The target is a DUF6916 domain-containing protein from Xanthomonadales.

Target sequence: MFDLSQLNPEHFESLVGSELPIVDSHHAFTLKAVARLKSPSPRGEPFALTLAAPAATRGTQGLYRLQHPQLGTLEVFLVPIAPVDGQALFEAVFN

Starting minibinder sequence: GVKELLKAFLESIKILEKRGDKEGLRRFARSFVNNFGIFSEKAKKKASRFYDLLEEEVEEIAREKRPLNGFDEFEKIFEREFMREILFQ

Structure prediction before any mutation:
Amino acid sequence: MFDLSQLNPEHFESLVGSELPIVDSHHAFTLKAVARLKSPSPRGEPFALTLAAPAATRGTQGLYRLQHPQLGTLEVFLVPIAPVDGQALFEAVFN
Amino acid sequence: GVKELLKAFLESIKILEKRGDKEGLRRFARSFVNNFGIFSEKAKKKASRFYDLLEEEVEEIAREKRPLNGFDEFEKIFEREFMREILFQ
């Protein structure tokens, strides 16, 4: 399992618009955005991911095992946020 | 170590609170679990529960515009209930 402390926003910026498959599932999140954050942080480059859930699916917050095409399996905590255009959204924040 | 990371995390929350940055506070709380590298099933459940409690405290601060006076209690809960299980699972 990839060490989340080694993640940078550059690991995701080229993947905007792509799916991140959920391990052992037929479902995937779609990466909608990468936001570089300005908040104070122990991480050198804090950032957030906005992910769209599979259509019409409302998930709960929790740990999800996502497949990254170069890094392998990422175990990431996702939180539901306000939907946009009826699309269920989740956020992963790395500070 | 993890205790130093928690201290840095709490200092960042104090800075965000002083700025009145309510979205920054919510977003920083959401990042908590991702910062501690939780991998065991038991540790995952405890970390998610700790996130729920932290999120409630941040929302109360944002709603009531009160200082982060109660956060010392969350530090005690984290050390007692979660830090050993996160580190030693």
């Amino acid at each position: 399992m990839f060490d989340l402390s080694q993640l940078n926003p550059e690991h995701f910026e080229s993947l905007v618009g792509s799916e991140l498959p959920i391990v052992d599932s037929h479902h995937a999140f779609t990466l909608k955005a990468v936001a570089r954050l300005k908040s104070p942080s122990p991480r050198g480059e804090p950032f957030a991911l906005t992910l769209a859930a599979p259509a019409a699916t409302r998930g709960t917050q929790g740990l999800y095992r996502l497949q990254h095409p170069q890094l392998g399996t990422l175990e990431v905590f996702l939180v539901p946020i306000a939907p946009v255009d009826g699309q269920a959204l989740f956020e992963a924040v790395f500070n | 170590g993890v205790k130093e990371l928690l201290k840095a995390f709490l200092e960042s929350i104090k800075i965000l609170e002083k700025r009145g940055d309510k979205e920054g506070l919510r977003r920083f709380a959401r990042s908590f679990v991702n910062n501690f590298g939780i991998f065991s099933e038991k540790a995952k459940k405890k970390a998610s529960r700790f996130y729920d409690l932290l999120e409630e405290e941040v929302e109360e601060i944002a709603r009531e515009k009160r200082p982060l006076n109660g956060f010392d209690e969350f530090e005690k809960i984290f050390e007692r209930e979660f830090m050993r299980e996160i580190l030693f699972q």

Every structure described here, and every gain, loss or tie in binding, is a computational estimate rather than a measurement.

## Mutant 1: Ser48Val

Let's talk about Ser48Val. It is predicted to help binding to the target. Ser48, on the binder's third helix, lies against the target's Phe77. Valine keeps that contact and also reaches the target's Leu63, although binder Asn34 loses touch with Phe77. A nonpolar side chain probably suits these greasy neighbors better than a hydroxyl does. This mutant becomes the template, the best design so far, on which the next mutations are made.

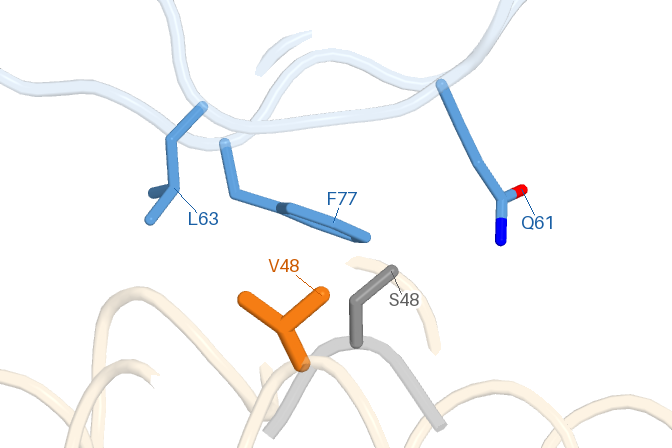
Ser48Val beside target Gln61, Leu63 and Phe77, with the old side chain in gray, the new one in orange and target residues in blue. Each close-up shows one of several predicted models, with close polar atoms joined by dashes; the text counts only contacts that most of the models share.

## Mutant 2: Asn35Asp, Glu41Lys and Val48Trp

In silico, this variant's affinity declines relative to the template. On the binder's second helix, Asp35 adds a hydrogen bond to the backbone of the target's Asn95. On the third, Lys41 removes a negative charge near the target's Glu75 but finds no lasting partner, while Trp48 touches the target's Gly62 as well as Leu63 and Phe77. Extra contacts evidently don't guarantee a gain, and this mutant alone cannot tell us which mutation is responsible.

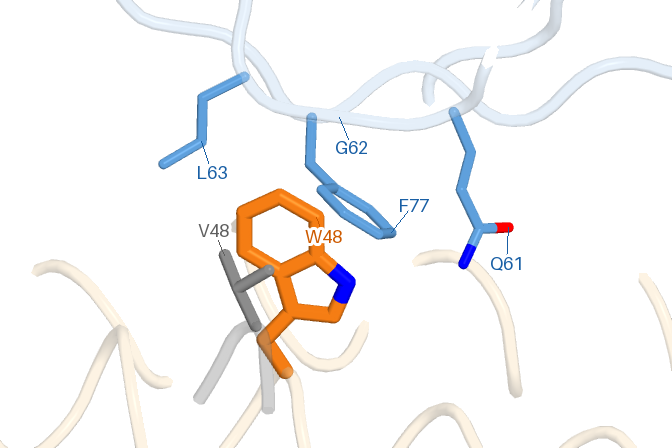
Val48Trp with target Gln61, Gly62, Leu63 and Phe77.

## Mutant 3: Tyr51Arg

The thing to know about Tyr51Arg is that it greatly weakens the predicted interaction with the target. The binder's Tyr51, on helix 3, rests against the target's Gln61, Phe77 and Val79. With arginine, the binder cannot be placed reliably, so there are no new contacts to inspect. A flexible, charged side chain is likely a poor substitute for an aromatic ring on this largely nonpolar patch. Tyr51 stays.

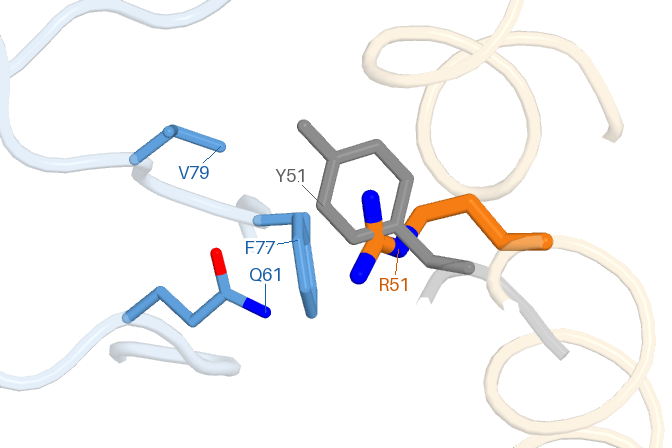
Tyr51Arg with target Gln61, Phe77 and Val79.

## Mutant 4: Asn35Asp

Predicted affinity for the target after Asn35Asp alone: improved. In the template, binder Asn35 simply touches the target's Asn95. Aspartate, nearly the same shape, keeps that contact and hydrogen-bonds to Asn95's backbone, plausibly because a carboxylate is a strong acceptor. Binder Asn34 also regains the target's Phe77. This is the new template, and it suggests that the setback in mutant 2 came from one or both of the other mutations.

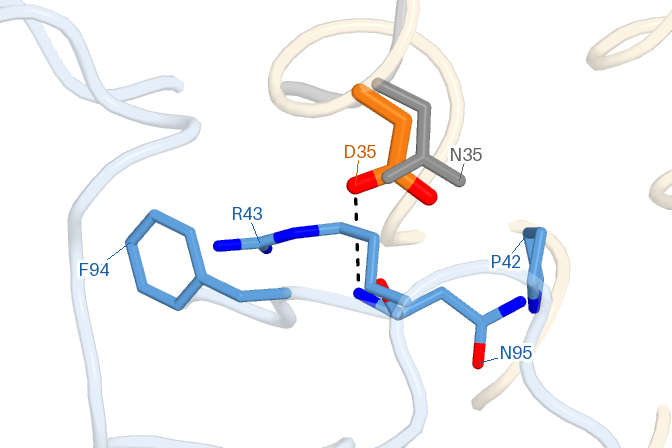
Asn35Asp with target Pro42, Arg43, Phe94 and Asn95.

## Mutant 5: Asp52Tyr

The binder bearing Asp52Tyr is expected to stick to the target less well than the template. Both the old and new side chains, on helix 3, hydrogen-bond to the target's Gln61, so the large ring buys no additional partner. Farther away, binder Ile38 loses contact with the target's Ser5. The local contacts don't explain the decline, and Asp52 is retained.

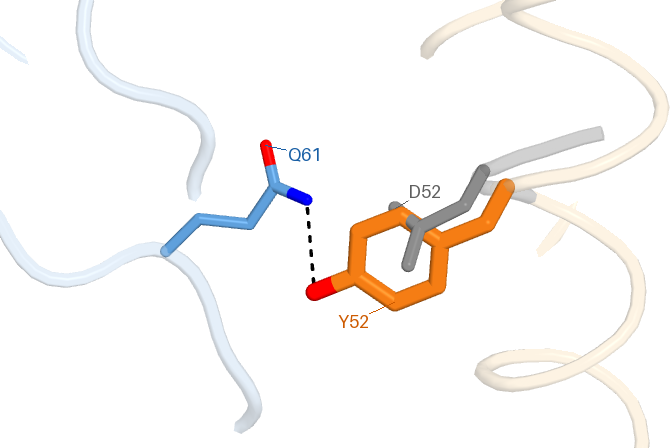
Asp52Tyr with target Gln61.

## Mutant 6: Val33Ala, Glu41Asp and Glu55Leu

If I had to sum up this mutant's predicted binding, it'd be "much worse." In the template, binder Val33 on helix 2 meets the target's Phe77, while on helix 3 Glu41 sits near the target's Glu75 and Glu55 grazes its Gln61. The mutant has no dependable bound arrangement. Shrinking valine to alanine could leave Phe77 less well covered, but the three effects cannot be separated. None is kept.

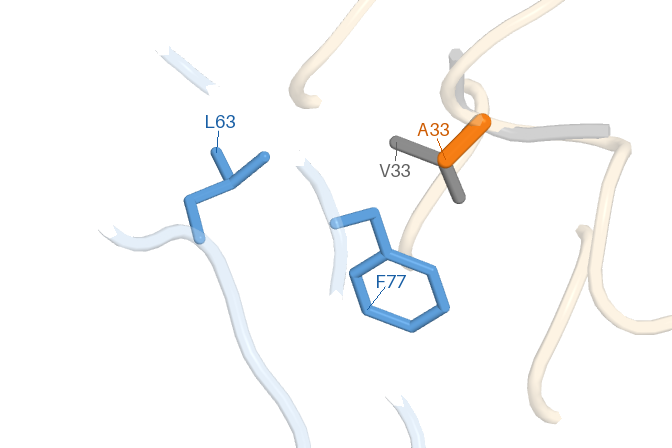
Val33Ala with target Leu63 and Phe77.

## Mutant 7: Arg30Lys

Let's talk about Arg30Lys. It makes little difference to predicted binding. The binder's Arg30, on helix 2, lies along the target's Val79 and Val93 and forms a salt bridge with its Glu91. Lysine does the same, presumably because it too offers a hydrocarbon stem with a positive tip. Elsewhere, binder Asp35 pairs with the target's Arg43 but loses its packing against Asn95. The template keeps arginine.

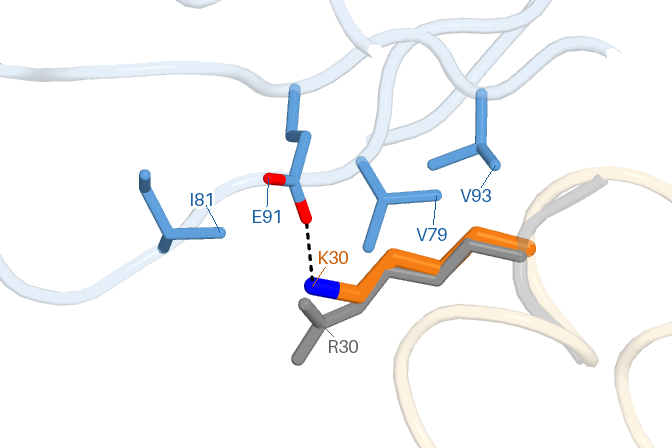
Arg30Lys with target Val79, Ile81, Glu91 and Val93.

## Mutant 8: Lys44Ile

In silico, the Lys44Ile variant's affinity falls far below the template's. The binder's Lys44, on helix 3, touches the target's Leu63 and makes a salt bridge with its Glu75. With isoleucine, the binder's position on the target becomes uncertain. The mutation removes the charge and also replaces a long, flexible chain with a shorter, branched one, so the loss may reflect shape rather than the salt bridge alone. It is discarded.

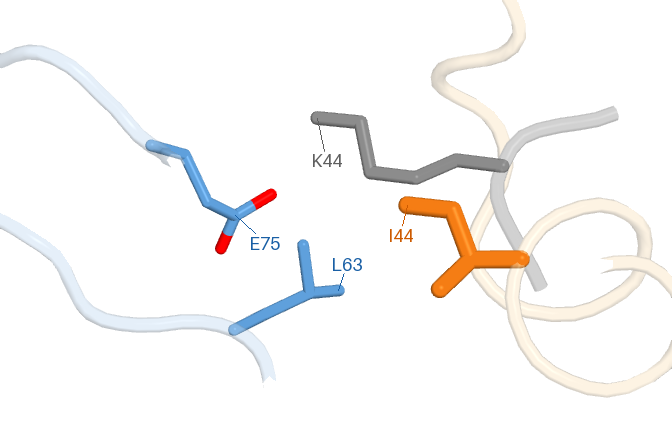
Lys44Ile, overlaid on the template's pose, with target Leu63 and Glu75.

## Mutant 9: Leu5Phe, Arg27Glu and Arg30Met

The thing to know about this trio is that it sharply weakens the modelled interaction. On helix 1, Phe5 loses leucine's faint contact with the target's Pro42. On helix 2, both binder arginines had formed salt bridges with the target's Glu91. Glu27 now touches only the target's Leu37, while Met30 preserves the packing without the charge. Binder Arg26 picks up Glu91, apparently without making up the difference. Lost charge pairing is a reasonable suspect, though no single mutation is isolated. The template stands.

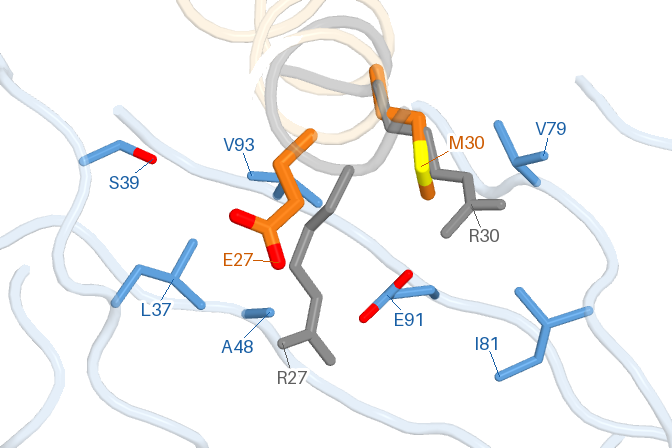
Arg27Glu and Arg30Met with nearby target residues, including Leu37, Val79, Glu91 and Val93.

## Mutant 10: Gly24Leu

Predicted affinity for the target after Gly24Leu: greatly improved. Gly24, on binder helix 2, has no side chain and no persistent target contact. Leucine reaches the target loop formed by Leu37, Lys38 and Ser39. Binder Leu16 now touches Ser39 too, and binder Arg19 hydrogen-bonds to the backbone of Lys38, although binder Arg27 gives up the target's Leu37 and Val93. Leucine probably fills an empty space against the loop, and it may also steady the helix. This mutant becomes the template.

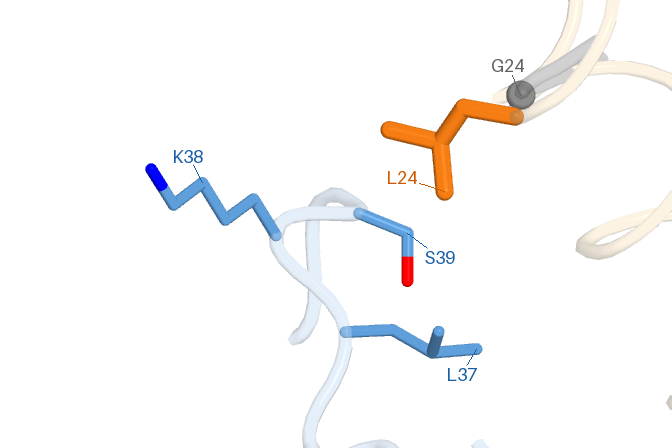
Gly24Leu with target Leu37, Lys38 and Ser39.

## Mutant 11: Glu41Lys

The binder bearing Glu41Lys alone is predicted to hold the target less tightly than the template. Binder Glu41 sits near the target's Glu75, so reversing its charge might seem to turn repulsion into attraction. Yet lysine forms no stable contact with the target, just as in mutant 2. The contacts don't account for the decline, but they show that a nearby opposite charge need not become a partner. Glu41 stays.

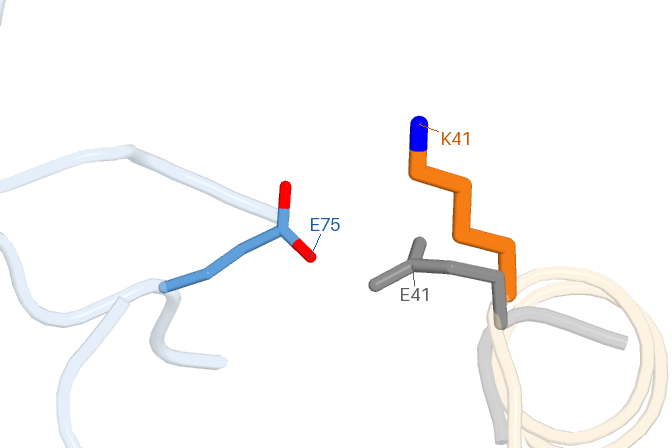
Glu41Lys with target Glu75.

## Mutant 12: Phe71Val

In a word, the prediction for Phe71Val is "worse." This position is on the binder's fourth helix, and neither side chain makes lasting contact with the target, so the interface offers no explanation. Losing a large ring might loosen the binder's own packing. Phe71 is retained.

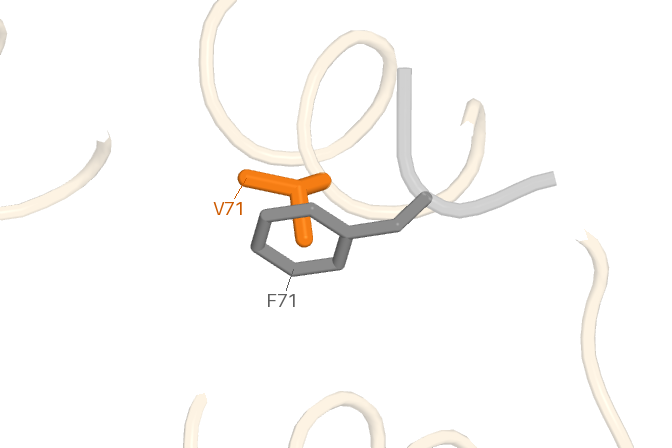
Phe71Val, with no target residue near enough to draw.

## Mutant 13: Leu24Gly, Val33Pro and Val48Leu

Let's talk about Leu24Gly, Val33Pro and Val48Leu. Together they badly hurt predicted binding. Returning to glycine removes position 24's contacts with the target loop, and binder Arg19 loses its hydrogen bond to the target's Lys38. Pro33 still meets the target's Phe77, and Leu48 still meets Leu63 and Phe77. Given mutant 10, losing Leu24 probably explains a good part of the drop, though the other mutations may contribute. The template is unchanged.

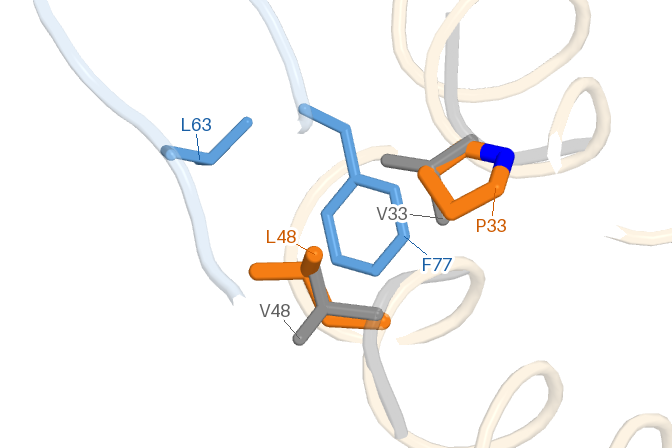
Val33Pro and Val48Leu with target Leu63 and Phe77.

## Mutant 14: Val33Pro

In silico, Val33Pro by itself lowers affinity relative to the template. Proline touches the target's Phe77 as valine does, and binder Leu5 gains a contact with the target's Arg43, so lost contacts are not the explanation. Proline lacks the backbone hydrogen that a helix uses for bonding, and it may distort helix 2, which carries much of the interface. Val33 stays.

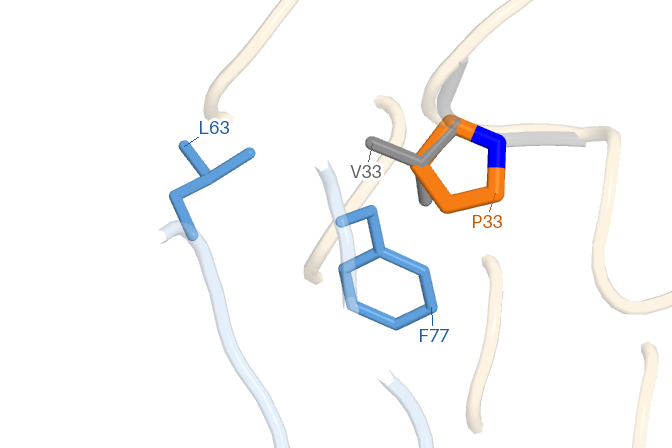
Val33Pro with target Leu63 and Phe77.

## Mutant 15: Ser12Asn, Ala43Val and Lys44Met

The thing to know about this combination is that it strengthens the predicted interaction. On helix 1, Asn12 touches the target's Pro40 as serine did. On helix 3, Val43, like alanine, has no regular target contact. Met44 gives up the salt bridge but stays against the target's Leu63 and Glu75 and adds Val76. Meanwhile, binder Glu41 forms a salt bridge with the target's Arg65.

Compared with mutant 8, this suggests that position 44 can do without a charge if its side chain is long and flexible. No single mutation can take the credit, and all three enter the template.

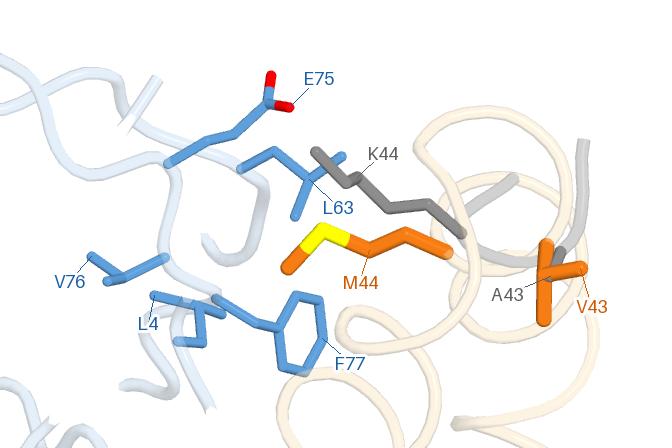
Lys44Met and Ala43Val with target Leu4, Leu63, Glu75, Val76 and Phe77.

## Mutant 16: Leu10Ile

Predicted affinity for the target after Leu10Ile: reduced. Neither residue at this helix 1 position consistently touches the target, so the contacts give no reason. Isoleucine branches closer to the backbone and may fit the binder's helix less comfortably. The template keeps leucine.

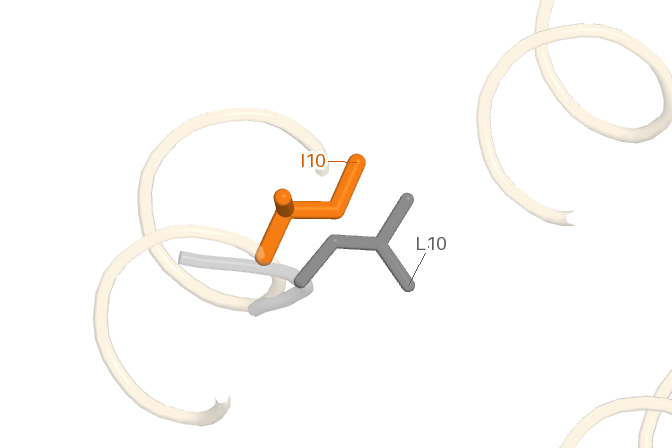
Leu10Ile, with no target residue within drawing range.

## Mutant 17: Leu16Asn

The binder bearing Leu16Asn is expected to stick less well than the template. Leu16, on helix 1, rests against the target's Pro40, and asparagine loses that contact. Binder Asn12, Arg19 and Leu24 also lose contacts with the same loop, despite gains elsewhere. Leucine's nonpolar surface probably suits the proline ring and helps hold its neighbors in place. It is retained.

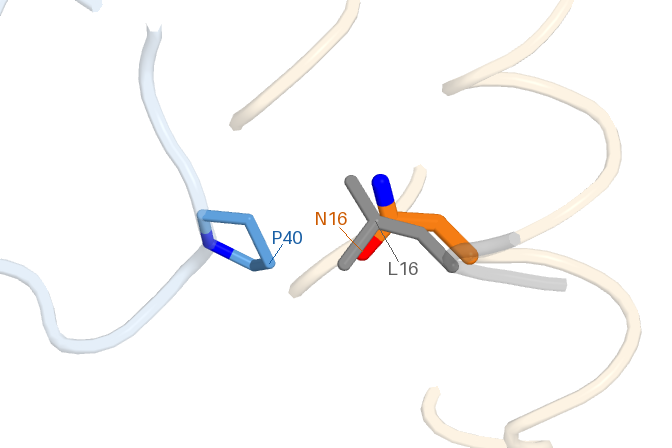
Leu16Asn with target Pro40.

## The final design

The best design overall is mutant 15, which carries Ser12Asn, Gly24Leu, Asn35Asp, Ala43Val, Lys44Met and Ser48Val. It is predicted to bind far better than the starting design, with a confidently modelled interface.

Final sequence: GVKELLKAFLENIKILEKRGDKELLRRFARSFVNDFGIFSEKVMKKAVRFYDLLEEEVEEIAREKRPLNGFDEFEKIFEREFMREILFQ

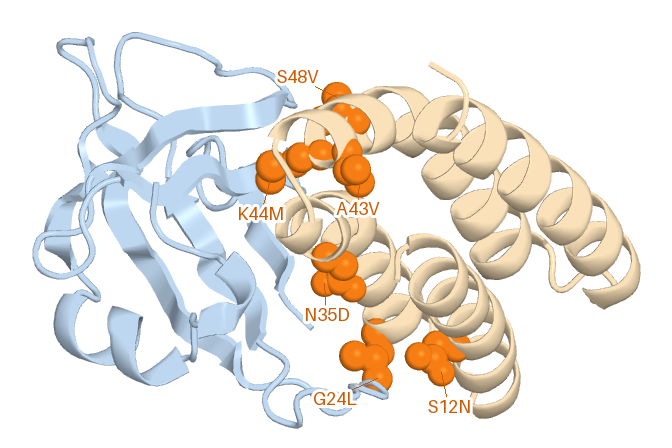
The final complex, with the target in pale blue, the binder in pale orange and side chains that differ from the start as orange spheres.

## What this target wants

The predictions favor nonpolar cover in two regions. Against the target's strand residues Leu63, Phe77 and Val79, the binder uses valines at 33 and 48, an aromatic Tyr51 and a long, flexible residue at 44. Against the target loop from Leu37 to Pro40, it uses leucines at 16 and 24, with Leu24 giving the largest single gain.

Among polar residues, the models favor positive side chains at binder positions 27 and 30 facing the target's Glu91, with arginine or lysine serving at 30. They also favor Asp35 beside the target's Asn95 and keeping Asp52 beside its Gln61. Binder Arg19 and Asn34 supply hydrogen bonds to the target's backbone, though neither was mutated.

The predictions argue against binder glycine at 24, proline at 33, lysine at 41, isoleucine at 44, arginine at 51, tyrosine at 52 and asparagine at 16. They also favor leaving Leu10 and Phe71 alone, even though neither has a steady contact with the target.